User: How does a small protein grip a helical surface where greasy side chains lie among charged ones? The target is the phage terminase small subunit from Escherichia coli, and the binder is a 64-residue minibinder.

Target: TAHEEVLYRLRLAQARLKGVQARSAKAAIKKELLPDFSGWIEGTLEADGGQQDEVIATLMVWAIDCGDLPLALRIGAYVVRHNLIMPDNFGRTAATVLTEEICNPVLTQAGTDADADLSAFIEPLDTLREIVTDQDMLDEV

Starting binder: MTKKRFEIFKSVIELEAEYGKEGKEALKKFVKILEKDPKISDEELKKIVEEMRKKVEEEKRKNQ

Predicted complex (target, then binder):
Amino acid sequence: TAHEEVLYRLRLAQARLKGVQARSAKAAIKKELLPDFSGWIEGTLEADGGQQDEVIATLMVWAIDCGDLPLALRIGAYVVRHNLIMPDNFGRTAATVLTEEICNPVLTQAGTDADADLSAFIEPLDTLREIVTDQDMLDEV
Amino acid sequence: MTKKRFEIFKSVIELEAEYGKEGKEALKKFVKILEKDPKISDEELKKIVEEMRKKVEEEKRKNQ
């Protein structure tokens, strides 16, 4: 099926990423590979079918890792609306993963770079708030 | 992250964007508070951030 094919391609990409140590090098590879999945992304978002899909859930996280917040939020709106199961070792909900993965690097940047201009995150954070407003994001104790 | 904590965080980012130097100082304090006490309650954190916002607004009014 088309899903089996795109999942196979994802697995090949993940195997390539396992051989890479540096986080920045992983992010560069993810950025290089994301366009190869654009057909799956756009088709999935347009159909709005809501079936469980490890590929689209993984690609949300890749977009965040690459710093492409517009893409991450577009995918995130779908993933959160349908409450898809995340490829997450801690069992976090989609809303929690989206929120924490976007926000934690911003907090780190704020703490390590006094000159960082964080105003660029206002609009993305407004969009994120709208995406997660009706979701259960309770403290994931 | 809870929804309440997300809103508090977003409020501090807005403060940084809105109030320049004073907002950046507030953001730095916010981060230090979380580093020192990651388990701080949402209610206590909200109270601290509200006090920070009030002080930043007072500083802005005092300067112009």

Advisor: It must bury the greasy parts without stranding the charges. All structures and binding outcomes here are computed, not measured. The binder's first helix lies along target C103, L125, D126 and R129, and its second covers L107 to A114. Below, residues numbered above 64 are the target's.

User: What happens to binding with E14→W and E16→F?

Advisor: It is predicted to deteriorate sharply. Binder E14 and E16 sit near the target acids D126 and D117, so removing them could ease repulsion. Yet with both aromatics the binder has no reliable placement, and the old contacts don't explain why.

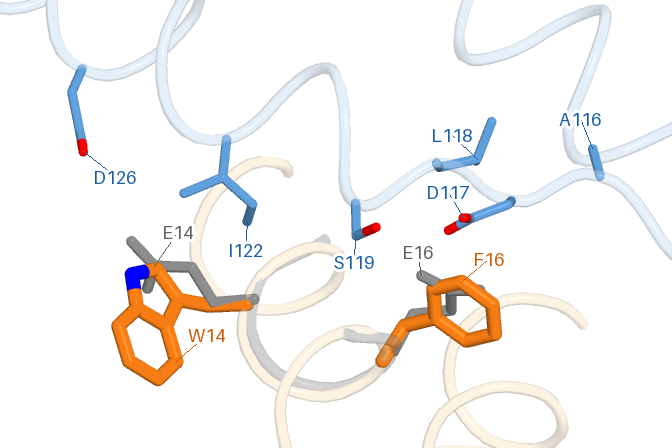
E14→W and E16→F overlaid on the earlier pose near target D117 and D126, with old side chains gray, new ones orange and target residues blue. Each close-up shows one of several predicted models, with close polar atoms joined by dashes; the description keeps to bonds found in a majority of the models.

User: Is E7→K with F30→W an upgrade?

Advisor: No, a large predicted downgrade, with no dependable pose. Binder E7 forms a salt bridge with target R129, which lysine would repel. Tryptophan may also be too bulky where F30 meets L107.

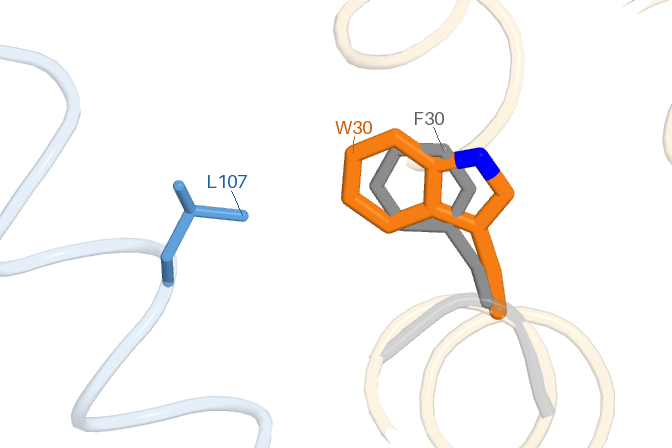
F30→W beside target L107.

User: After L27→Y and V31→T, does binding go down?

Advisor: No, it is predicted to stay about level. Binder L27 and V31 both lean on target A110. After the swaps the binder shifts: Y27 reaches R129, T31 has no lasting partner, and E7 stops resting against R129. The starting binder remains the best design so far.

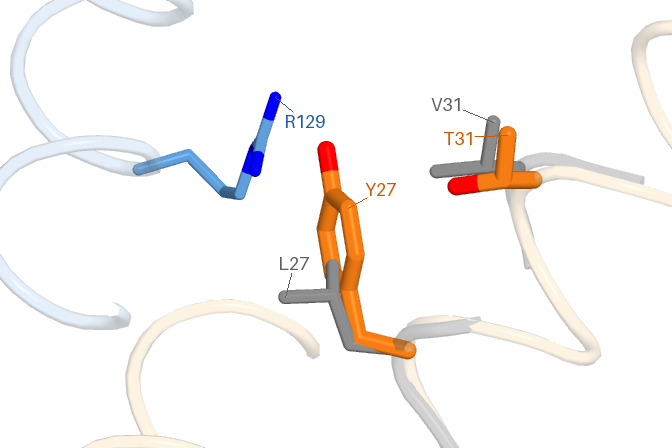
L27→Y and V31→T with target R129, the old binder overlaid on the new pose.

User: Which way does affinity move with T2→I and K28→I?

Advisor: Far downward in the prediction, leaving no credible pose. Binder T2 only grazes target M137 and D139, while K28 rests on A114. Greasy replacements may suit these edge positions poorly, though neither is tested alone.

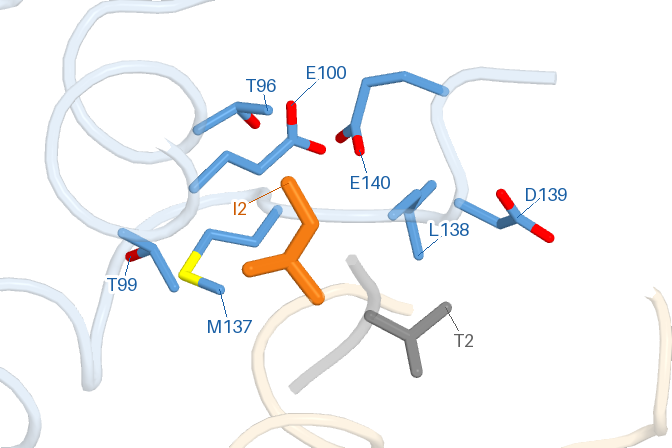
T2→I overlaid on the earlier pose, near target M137 and D139.

User: Judge K24→I: does binding drop?

Advisor: Yes, the predicted drop is steep, and the placement becomes uncertain. Binder K24 merely brushes the target loop from A114 to A116. Losing a positive charge near D115 may matter, but such light contact hardly explains the effect.

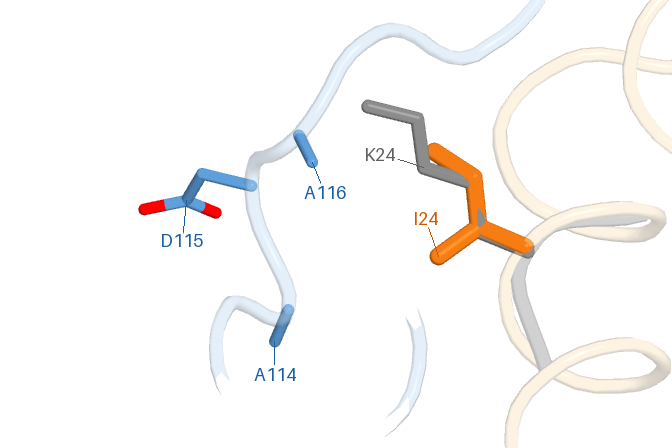
K24→I overlaid on the earlier pose, beside target A114, D115 and A116.

User: Is F9→Y with A17→E favourable or unfavourable?

Advisor: Strongly unfavourable, as modelled, with no trustworthy pose. Binder F9 nestles among target C103, V106, L107 and L125, and A17 touches S119. Burying a hydroxyl or an acid could be costly.

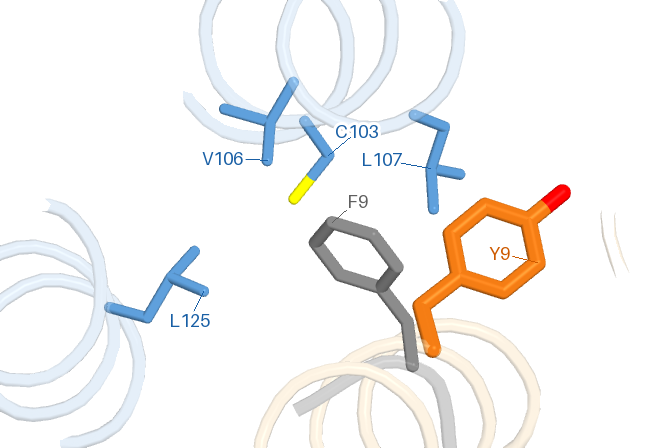
F9→Y among target C103, V106, L107 and L125.

User: What happens with K10→F and A17→V?

Advisor: Predicted binding improves. Binder K10 pairs with target D126 but sits near the positive R129. Phenylalanine gives up that salt bridge and spreads across I122, L125, D126 and R129. V17 extends alanine's contact with S119 to L118 and I122. Broader nonpolar coverage probably helps, and this candidate becomes the best design so far.

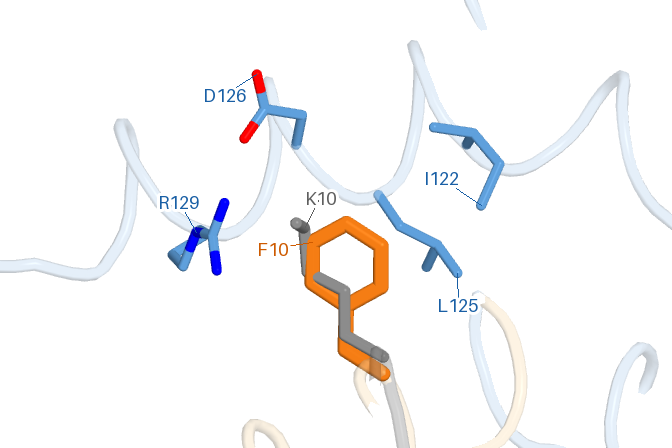
K10→F against target I122, L125, D126 and R129.

User: Is E16→D an upgrade?

Advisor: Yes, a predicted upgrade, and it is carried forward. Binder E16 now lies against target L118, whereas the shorter aspartate only skims A116 and L118. The charge is unchanged, and these contacts don't account for the gain.

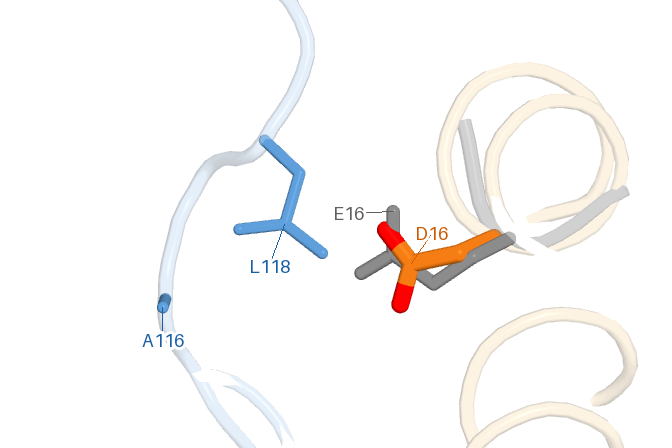
E16→D near target A116 and L118.

User: After F30→L and L34→K, does binding go down?

Advisor: Yes, far down in the prediction. Binder F30 and L34 both cover target L107. K34 keeps that contact and hydrogen-bonds to N104, but L30 falls out of steady reach, and F6 loses L125. The new bond apparently cannot repay the lost packing.

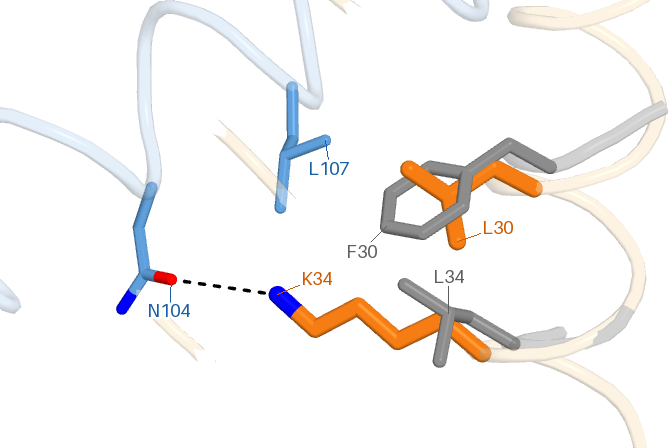
F30→L and L34→K by target N104 and L107.

User: Which way does affinity move with F9→V and E14→R?

Advisor: Upward, as computed. Binder V9 keeps only L107 from phenylalanine's pocket, but I13 gains V106, D16 gains L118 and V31 gains L107, while F6, K28 and L34 lose contacts. Where E14 just grazes target I122, R14 forms a salt bridge with D126, despite nearby R129. The bridge, the repacking or both may be responsible. This is now the best design so far.

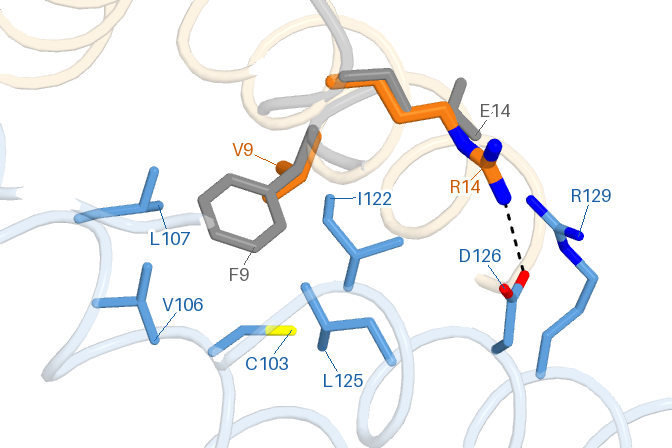
F9→V and E14→R with target V106, L107, D126 and R129.

User: Judge K24→Q: does binding drop?

Advisor: No, it is expected to hold steady. Binder K24 now hydrogen-bonds to the backbone of target A116, while glutamine only brushes A114. Neither that bond nor the charge seems essential, so isoleucine's earlier loss may reflect its greasy, branched shape. K24 stays.

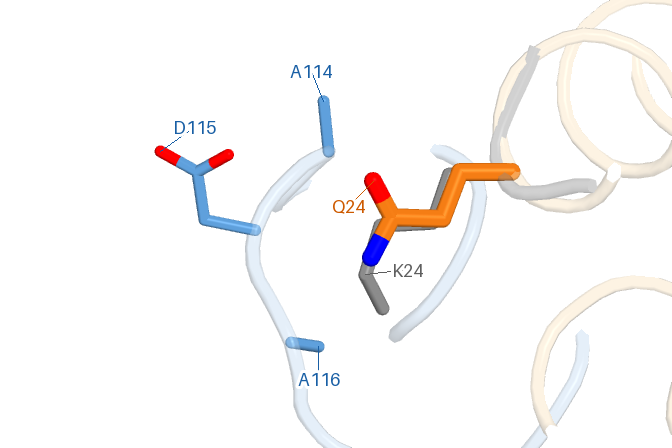
K24→Q beside target A114, D115 and A116.

User: Is T2→E with D16→P favourable or unfavourable?

Advisor: Very unfavourable in the prediction. Binder T2 touches target D139 and D16 touches L118, and neither replacement keeps a stable contact. Glutamate may be repelled by D139, and proline may distort the first helix, which would fit I13 losing V106 and V17 losing L118.

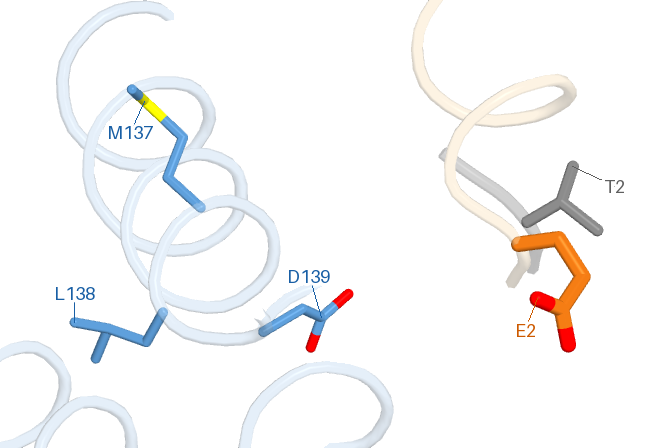
T2→E near target M137, L138 and D139.

User: What happens with E7→Y and I13→E?

Advisor: Predicted binding deteriorates badly, and no convincing pose remains. Tyrosine cannot keep binder E7's salt bridge with target R129, and glutamate puts a charge where I13 meets the greasy V106 and L125. Either could be the cause.

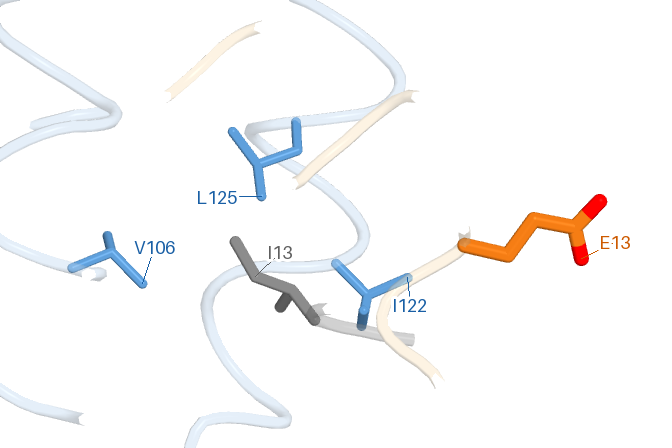
I13→E overlaid on the earlier pose, near target V106, I122 and L125.

User: Is F10→K an upgrade?

Advisor: No, a large predicted downgrade. Lysine regains its salt bridge with target D126 and still touches L125, but it loses the ring's packing against I122 and R129 and brings a like charge near R129. This lone reversal isolates binder F10's value: broad coverage seems worth more here than the ion pair.

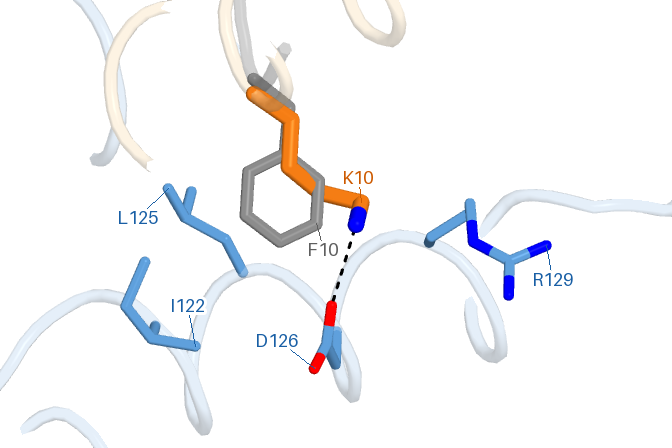
F10→K among target I122, L125, D126 and R129.

User: After K3→R and E7→R, does binding go down?

Advisor: Yes, it is predicted to fall sharply. Binder K3 hydrogen-bonds to the backbone of target Q135 and lies against M137, whereas R3 bonds to the backbone of T133. R7 finds no steady partner, plausibly because R129 repels it.

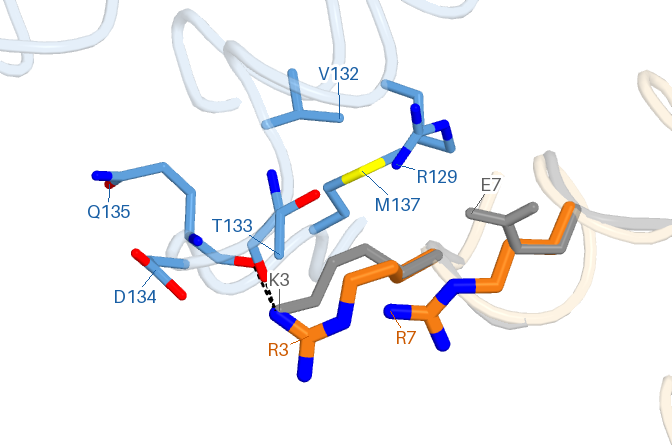
K3→R and E7→R near target R129, T133, Q135 and M137.

User: Which way does affinity move with E7→V and F10→H?

Advisor: Downward, in the prediction. Binder V7 touches target R129 and V141 but cannot form E7's salt bridge. H10 keeps much of phenylalanine's footprint and hydrogen-bonds to D126, yet loses I122. The new contacts seem not to cover those losses.

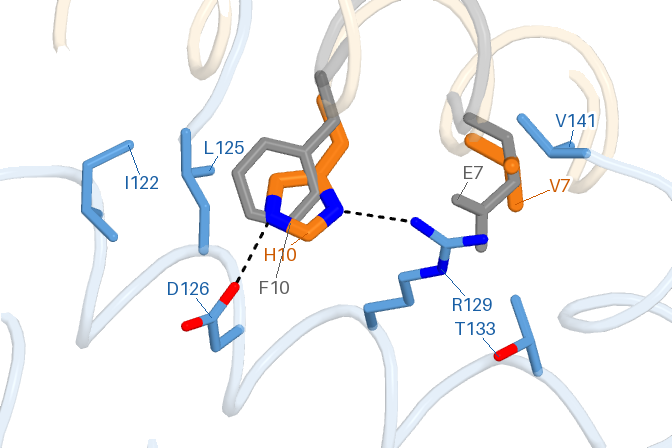
E7→V and F10→H with target I122, D126, R129 and V141.

User: Judge F10→R with I13→P: does binding drop?

Advisor: Yes, predicted binding plunges, and the pose is unresolved. Binder F10 and I13 both cover target L125. Arginine would bring positive charge toward R129, and proline would probably disrupt the helix at the middle of the interface.

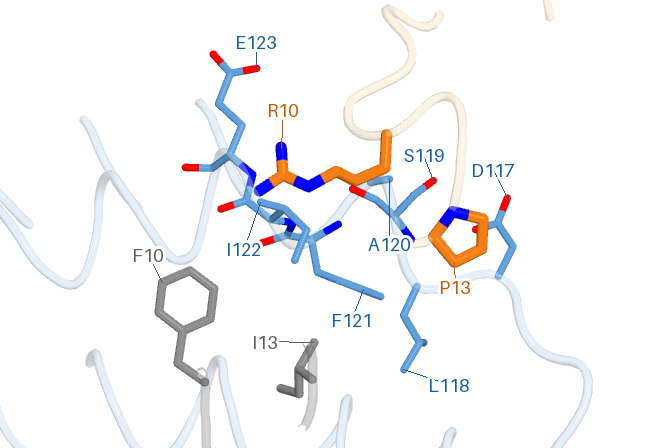
F10→R and I13→P overlaid on the earlier pose, near target L118, F121 and I122.

User: Is T2→Y with K3→L favourable or unfavourable?

Advisor: Strongly unfavourable, as computed. Binder position 2 moves from target D139 to A95, T96 and T99. L3 touches D136 but lacks lysine's hydrogen bond to Q135, and M1 loses its bond to E100. The swaps seem to dislodge the binder's polar anchors at this end.

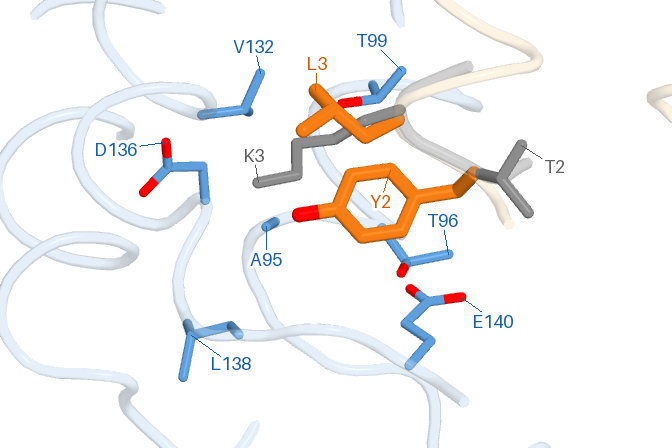
T2→Y and K3→L near target A95, T96, T99 and D136.

User: Which design is best overall, and what does this target want?

Advisor: The best carries F9→V, K10→F, E14→R, E16→D and A17→V. Its predicted binding is far better than the starting binder's, with a confidently modelled interface.

Final binder: MTKKRFEIVFSVIRLDVEYGKEGKEALKKFVKILEKDPKISDEELKKIVEEMRKKVEEEKRKNQ

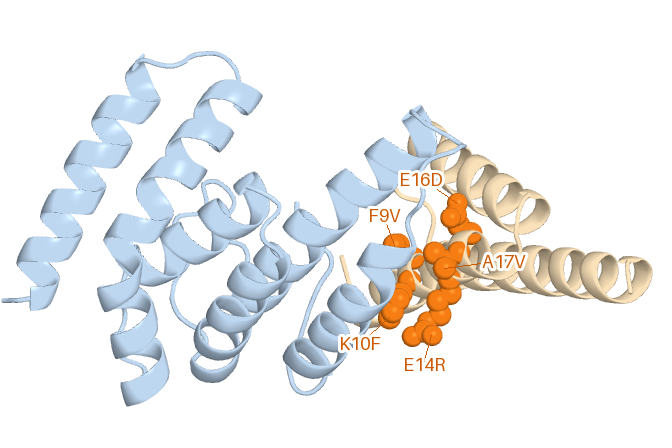
The final complex, with the target pale blue, the binder pale orange and side chains that differ from the start as orange spheres.

The predictions favor a nonpolar face on the binder's first helix: F6 against target C103 and L128, F10 across I122 and L125, I13 on V106 and L125, and V17 by L118. Position 10 has the clearest case for an aromatic ring, while valine suffices at 9 alongside R14. On the second helix, the nonpolar F30 and V31 cover target L107.

Around that face, they favor complementary charges, with binder E7 facing target R129 and R14 facing D126. Every candidate replacing E7 fares worse, though each carries a second swap. They also favor keeping T2 and K3 by the target's Q135 to D139 loop, aspartate at 16, and a polar residue at 24. They weigh against positive charge at 7 or 10, acids at 13 or 17, proline in the first helix, and greasy swaps along the rim, although most of that evidence comes from paired swaps.